The target is the ribonuclease VapC from Alphaproteobacteria, or possibly one domain of it. VapC proteins are the toxins of bacterial toxin-antitoxin systems.

Target sequence: MPIVIDCSVAANWCLPDEDEEVAGHALALVSVDGMLVPPLFWYELRNVLIVGERRQRIEAADVAAALRLVAALPTRVEPAHDETLLLGLARSYLLSVYDAAYLELAKRTRSPLATLDRTLRRAAAAEAVEVVT

Starting design, an 89-residue minibinder: MDLKELFVLFVELYERLIKKGSGRSNQFVKKLYRYVIKIFISRDDDDDDDDDDDDDDDLNSESNLKIVIRQAIKIILIALELAEEEEEQ

A model of the two together, with the target as the first chain:
Amino acid sequence: MPIVIDCSVAANWCLPDEDEEVAGHALALVSVDGMLVPPLFWYELRNVLIVGERRQRIEAADVAAALRLVAALPTRVEPAHDETLLLGLARSYLLSVYDAAYLELAKRTRSPLATLDRTLRRAAAAEAVEVVT
Amino acid sequence: MDLKELFVLFVELYERLIKKGSGRSNQFVKKLYRYVIKIFISRDDDDDDDDDDDDDDDLNSESNLKIVIRQAIKIILIALELAEEEEEQ
Repeated sequence: MPIVIDCSVAANWCLPDEDEEVAGHALALVSVDGMLVPPLFWYELRNVLIVGERRQRIEAADVAAALRLVAALPTRVEPAHDETLLLGLARSYLLSVYDAAYLELAKRTRSPLATLDRTLRRAAAAEAVEVVT
Repeated sequence: MDLKELFVLFVELYERLIKKGSGRSNQFVKKLYRYVIKIFISRDDDDDDDDDDDDDDDLNSESNLKIVIRQAIKIILIALELAEEEEEQ
């Protein structure tokens, strides 16, 4: 069963942030089971890395390397979504549409979700979506 | 390829990457290295309990740990290739 990975987890892998047990556990699980992401994941990760470069946390060459290394993980991109479920989750839990996209994907596919965002984690638990710990 | 051989290879490749002094992949690869070490050491400490209660933390299985280490080796090899590409400039 692949793991839905949100951008907060992937950013933690790539930036000089504190180690998080959830992010490390997710990386190991992804190595075995693969990761499942909506298409927006790759744009969000690029945005987080570009912002990190602008703030001088990483160099431009490190942004390119990080994207290539994350892309080497076993990955499935799911382009489809359920619009009614997506917007319902965003409204019910006051999520950005971007955060709701990860929860919609995890719920619709019955996949576990890995996130470092407390609001998204609580919404996942309320929706009976398994959360990586 | 047994688990010990994979782990030794993983460590040797990581050491080679670090000796190149490249910062390109260091955060991702450093975190990957630390997590694999943690999982490997954690497995070695589980001598006292044959609890067959398989609760889906299957990363303790030798088969799954080999998969994790093989994936980590693949990533380090890509990072080494990127470091060599930079040298060619």

The site comprises the target's helical stretches at Asn12 to Cys14, Glu21 to Val32 and Ala61 to Ala72, together with adjoining loops. The binder meets it mainly through its second and third helices. All structures and binding effects described here are computed, and none has been tested by experiment. Edits always refer to the binder, and each mutant is made from, and compared with, the best design so far.

## I75V

I75V leaves predicted affinity about the same and is not kept. In the binder's third helix, Ile75 rests against target Leu69, whereas the shorter valine only grazes it. Full contact at this position appears dispensable.

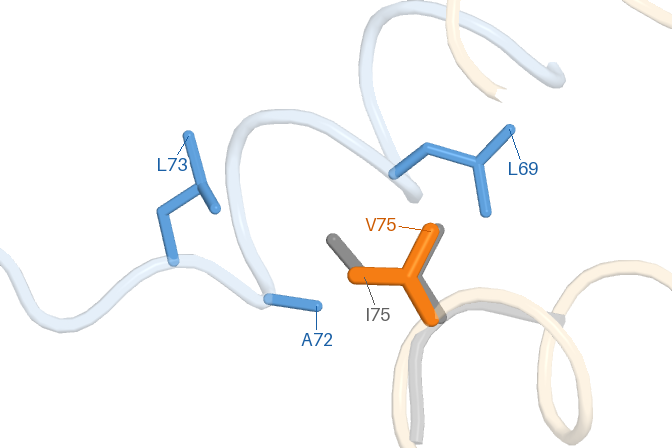
I75V near target Leu69, Ala72 and Leu73, with the old side chain gray, the new one orange and target residues blue. Dashes in these pictures mark polar contacts in a single prediction; only those that persist from model to model count as bonds in the text.

## K31S

With K31S, predicted affinity falls sharply. Lys31, in the binder's second helix, hydrogen-bonds to the target backbone at Asn12, Leu15 and Asp17 and lies against Trp13. Serine merely brushes Asn12 and Trp13. Lysine's long chain and terminal ammonium group probably suit a site where backbone oxygens must be reached past an aromatic ring.

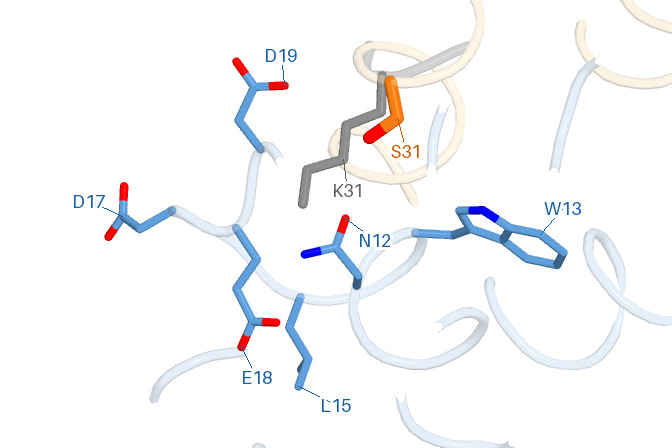
K31S with target Asn12, Trp13, Leu15 and Asp17 to Asp19.

## R24F+I75V

R24F+I75V is predicted to diminish binding greatly. Binder loop residue Arg24 loses its salt bridge to target Asp62, although phenylalanine touches Cys14, Asp62, Ala65 and Ala66 and forms a backbone hydrogen bond to Asp62. Val75 again only grazes target Leu69. Since I75V alone was neutral, R24F is the likely cause, perhaps because a nonpolar ring is a poor neighbor for a carboxylate.

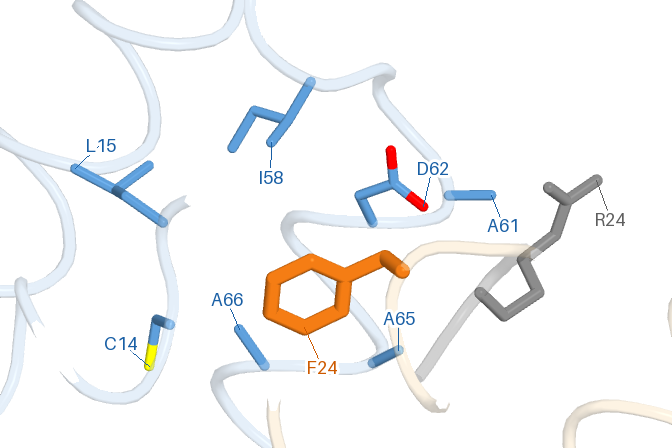
R24F with target residues including Cys14, Asp62, Ala65 and Ala66.

## R34E

Predicted affinity holds steady with R34E, which is set aside. In the second helix, the salt bridge from Arg34 to target Asp19 gives way to neighboring negative charges, while binder Asn26 gains contact with target Leu69. Tolerance of a charge reversal suggests that this bridge contributes little.

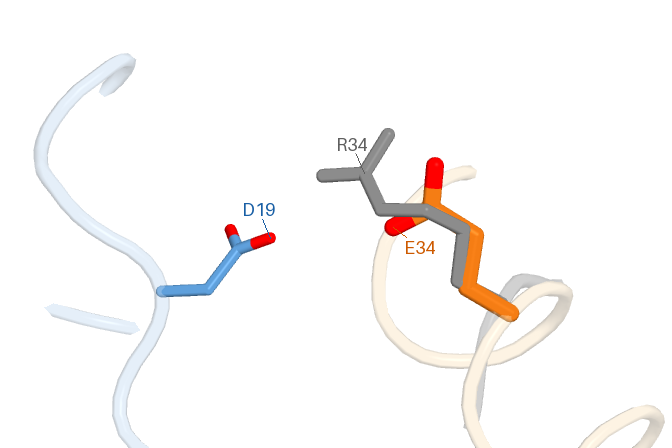
R34E beside target Asp19.

## S25L+K38D

S25L+K38D makes no appreciable difference to predicted binding. Binder loop residue Ser25 skims target Asp62, Ala65 and Leu69, while leucine has no lasting contact. In the second helix, Asp38 gives up the salt bridge from Lys38 to target Glu21. Binder Asn26 gains a hydrogen bond to the backbone of target Asp62 and contact with Leu69, which may offset the losses.

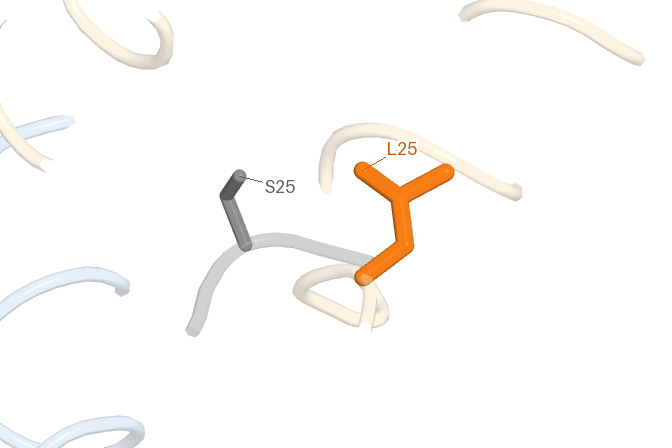
S25L, with the old binder superposed on the new pose and no target residue near enough to draw.

## Y35K+A79G

For Y35K+A79G, predicted affinity is essentially unchanged. Tyr35 in the second helix lies against target Gly24, and lysine reaches both Gly24 and Ala28, its methylene groups plausibly standing in for the ring. In the third helix, Gly79 is as marginal a neighbor of target Leu69 as Ala79 was.

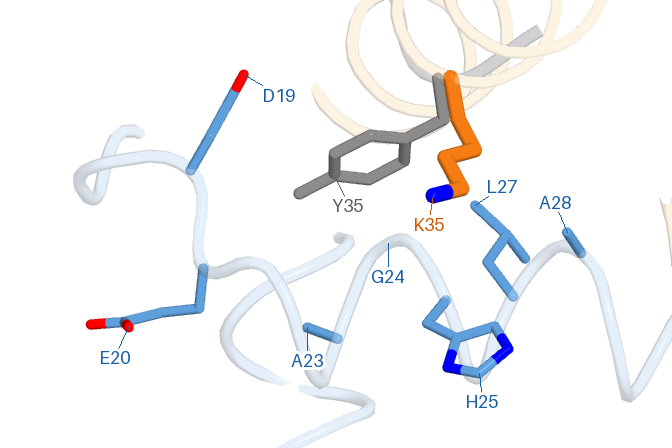
Y35K with target residues including Gly24, His25 and Ala28.

## G23H+D56K

G23H+D56K is predicted to leave binding much as it was. Both positions lie in binder loops. Gly23 brushes target Asp62 and Asp56 sits near the like charge of target Glu130, but neither replacement holds a contact. Removing that apparent repulsion brings no evident benefit.

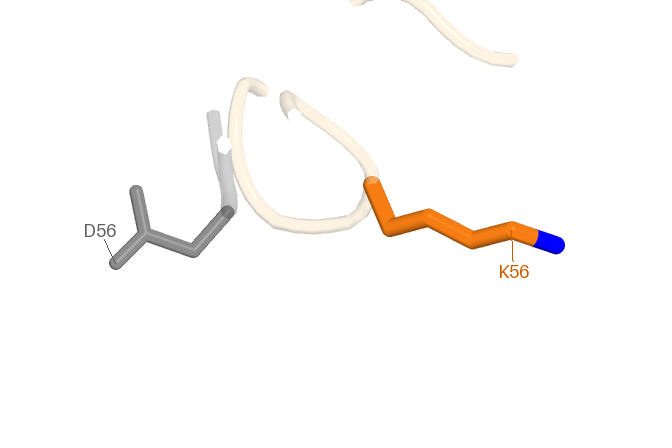
D56K, with the old binder superposed on the new pose and no target residue within drawing range.

## L32F

L32F is predicted to boost binding, and this mutant becomes the best design so far. Both leucine and phenylalanine at this second-helix position rest against target Leu27. The partner is unchanged, so the contacts alone do not explain the gain, though the larger ring may fill the hydrophobic space more completely.

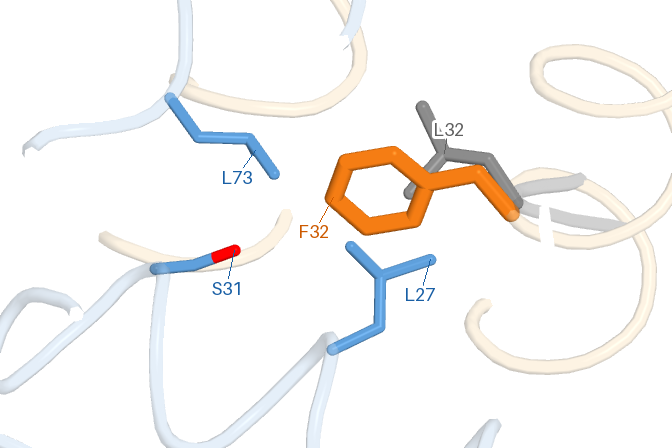
L32F with target Leu27, Ser31 and Leu73.

## Q27L+Y35Q

On the Phe32 background, Q27L+Y35Q has little effect on predicted affinity. Leu27 in the binder's second helix keeps glutamine's contacts with target Leu15 and Pro16 but loses Cys14. Binder Tyr35 now hydrogen-bonds to target Glu21 and covers Gly24, His25 and Ala28, of which Gln35 retains only Gly24. Both binder positions seem to allow some latitude.

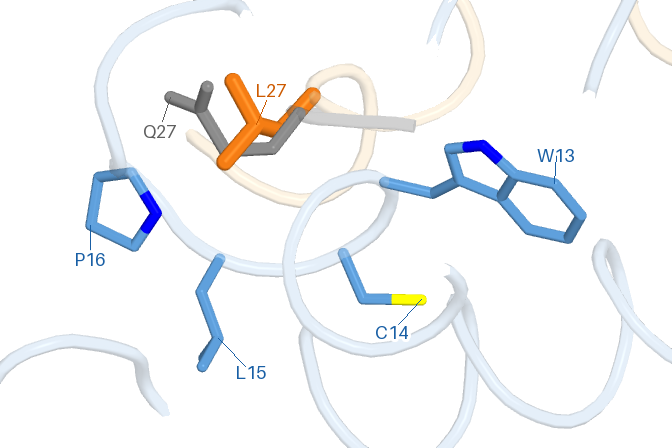
Q27L with target Trp13, Cys14, Leu15 and Pro16.

## Y35N+A79V

Predicted affinity falls steeply with Y35N+A79V. Binder Asn35 keeps only target Gly24, while Val79 presses on target Leu69, which alanine scarcely reached. Binder Gln27 loses target Leu15, and binder Phe28 loses Val70 and its backbone hydrogen bond to Trp13. New links from binder Lys31 to the target Glu18 backbone and from binder Glu81 to target Arg68 do not compensate. Gln35 shed the same contacts without penalty, which casts suspicion on Val79, but this pair cannot separate the edits.

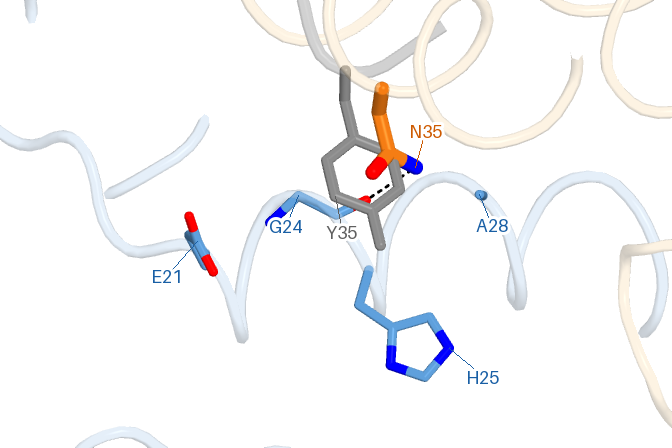
Y35N with target Glu21, Gly24, His25 and Ala28.

## D44K

D44K neither raises nor lowers predicted affinity noticeably. This second-helix position has no persistent target contact with either charge, consistent with a place outside the interface.

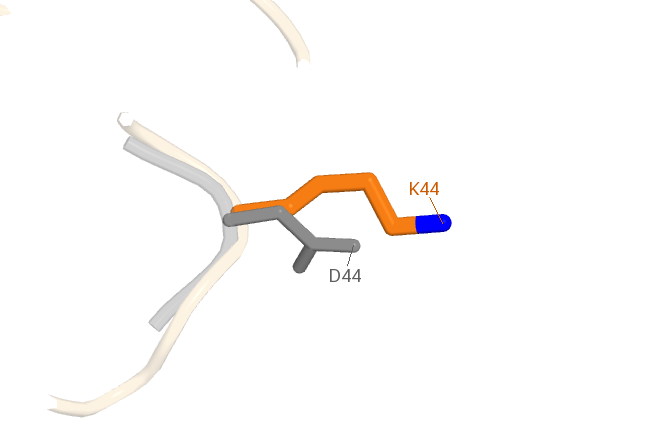
D44K, with no target residue near enough to draw.

## K74A+I78N

K74A+I78N is predicted to diminish binding severely. In the third helix, Lys74 hydrogen-bonds to the backbone of target Ala72, and Ile78 lies against target Leu69. Alanine cannot supply that side-chain bond, and asparagine is a polar substitute beside leucine, so either edit could be responsible. The mutant cannot be placed reliably on the target, leaving its contacts unknown.

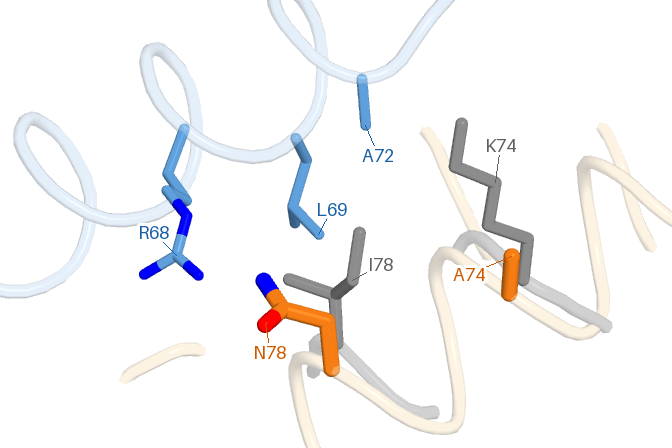
K74A+I78N superposed on the earlier design's pose, with target Arg68, Leu69 and Ala72.

## K31H

K31H brings a large fall in predicted affinity. Histidine still touches target Trp13 and hydrogen-bonds to Asn12, but misses the backbone of Leu15 and Asp17. Binder Gln27 gains a bond to the target Glu18 backbone, while binder Tyr35 loses its bond to target Glu21. Together with K31S, this suggests that polarity is insufficient without lysine's reach and charge.

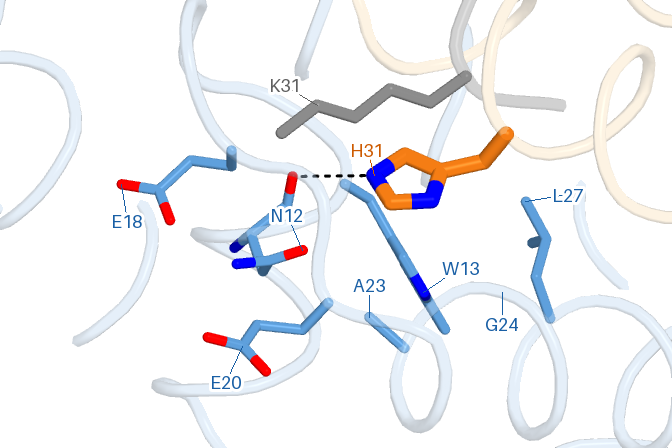
K31H with target residues including Asn12, Trp13 and Glu18.

## A79L

Under A79L, predicted affinity falls a long way. Leucine makes firm contact with target Leu69 where alanine hardly did, and binder Tyr35 loses its hydrogen bond to target Glu21. Glycine was tolerated here, whereas the valine and leucine mutants both fare badly. Bulk at this position probably wedges the third helix out of its preferred fit.

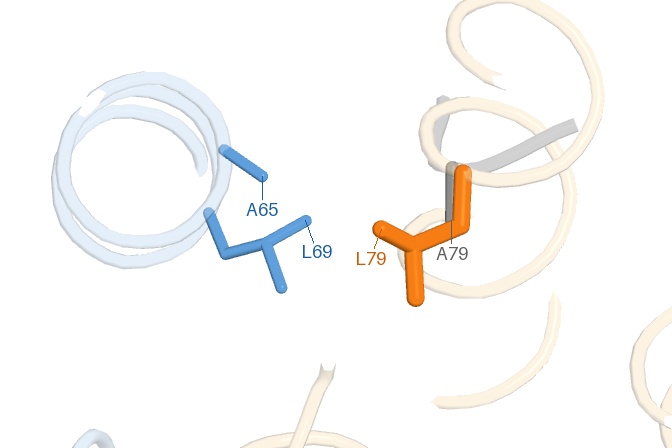
A79L with target Ala65 and Leu69.

## R24N+N26A

R24N+N26A is predicted to diminish binding. Binder Arg24, which in this model only skims target Glu59, becomes an asparagine that touches Asp62 and bonds to the Cys14 backbone. Binder Ala26 loses asparagine's contact with target Leu69. Binder Phe28 gains target Cys14 but loses Leu27 and its backbone bond to Trp13, and binder Gln27 loses Leu15. Binder Lys31 and Glu81 gain links to target Glu18 and Arg68, respectively. The loop edits seem to unsettle the second helix, though neither can be singled out.

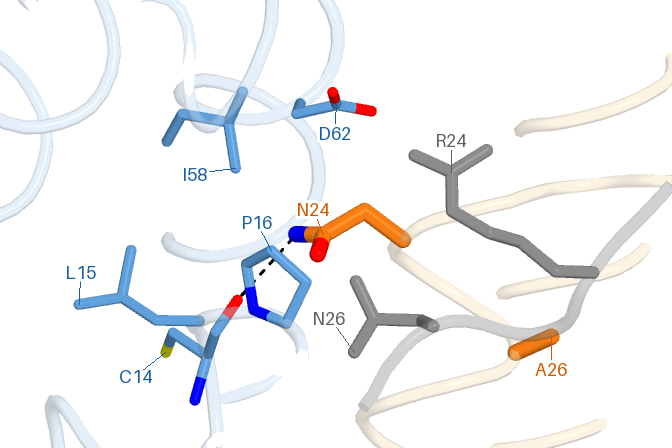
R24N+N26A, with the old binder superposed on the new pose, near target Cys14 to Pro16, Ile58 and Asp62.

## S25I+L82I

Predicted affinity rises with S25I+L82I, and both edits join L32F in the best design so far. Binder position 25 has no stable target contact before or after. In the third helix, Ile82 keeps leucine's contacts with target Ala65 and Arg68 and adds Leu69. Binder Val29 also reaches that leucine, Asn26 bonds to the target Asp62 backbone, and Glu81 pairs with target Arg68, although binder Tyr35 loses its bond to target Glu21. Closer enclosure of target Leu69 may explain the gain, but neither edit is tested alone.

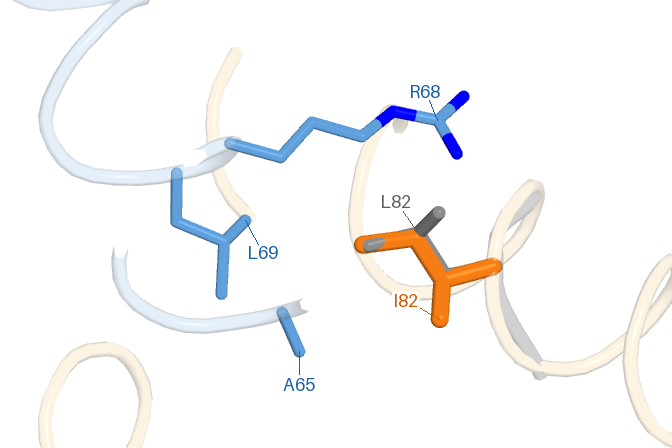
L82I with target Ala65, Arg68 and Leu69.

## L59F+E86Y

L59F+E86Y leaves predicted affinity roughly level and is not adopted. Binder loop residue Leu59 touches target His25, Ala28 and Leu29, contacts that phenylalanine does not maintain. In the third helix, Tyr86 settles against target Ala61, which glutamate only brushed, and binder Tyr35 regains its bond to target Glu21. The gains and losses may cancel.

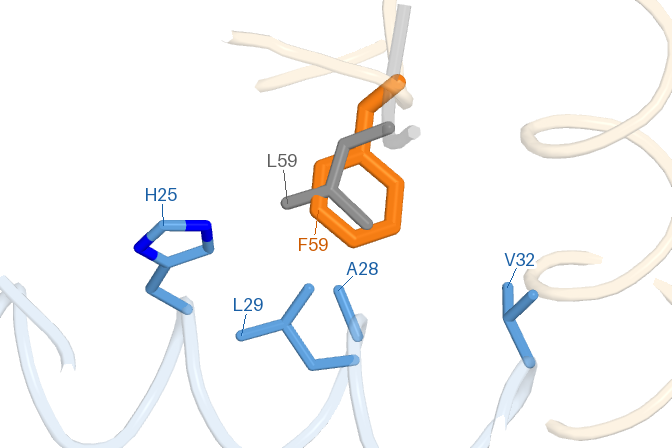
L59F with target His25, Ala28, Leu29 and Val32.

## Y35K

Y35K produces no clear change in predicted affinity. Binder Tyr35 covers target Gly24, His25 and Ala28 and bonds to the His25 backbone, whereas lysine touches only Gly24. As the earlier lysine and glutamine mutants suggested, the ring appears replaceable.

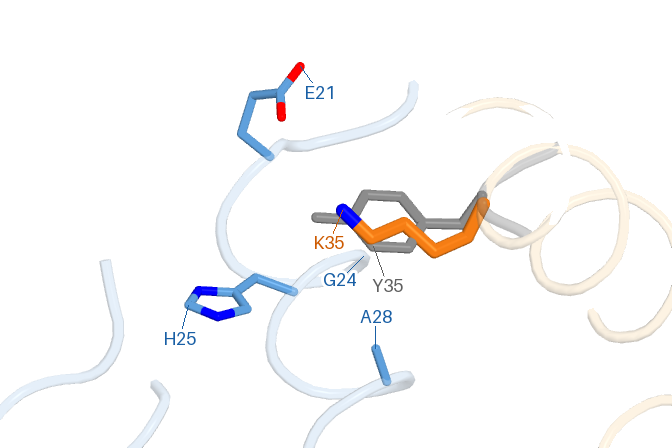
Y35K with target Glu21, Gly24, His25 and Ala28.

## What the predictions favor

The best design overall carries S25I+L32F+L82I. It has a confidently modeled interface and higher predicted affinity than the starting design.

Final sequence: MDLKELFVLFVELYERLIKKGSGRINQFVKKFYRYVIKIFISRDDDDDDDDDDDDDDDLNSESNLKIVIRQAIKIILIALEIAEEEEEQ

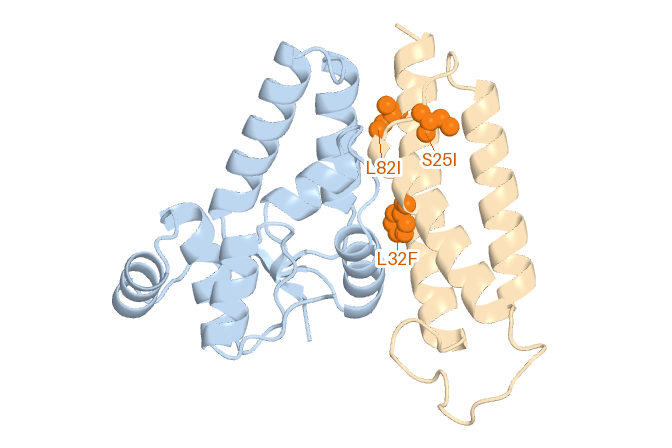
The final complex, with the target pale blue, the binder pale orange and the side chains changed by S25I+L32F+L82I as orange spheres.

In the second helix, the predictions favor lysine at binder position 31, reaching the target backbone at Asn12, Leu15 and Asp17, and phenylalanine at position 32 against target Leu27. Binder Phe28, never edited, spans target Trp13, Leu27, Leu69, Val70 and Leu73 and appears central. In the third helix, they favor keeping Lys74 and Ile78 as a pair, a small residue at 79, and isoleucine at 82, introduced together with Ile25. Arg24 and Asn26 are best retained in the loop.

Binder positions 27 and 35 allow some variation, and the charges at 34, 38, 44 and 56 appear to matter little. The changes to avoid are a shorter side chain at 31, phenylalanine at 24, bulk at 79 and the joint loss of Lys74 and Ile78. Added hydrophobic contact is predicted to help only where there seems to be room for it.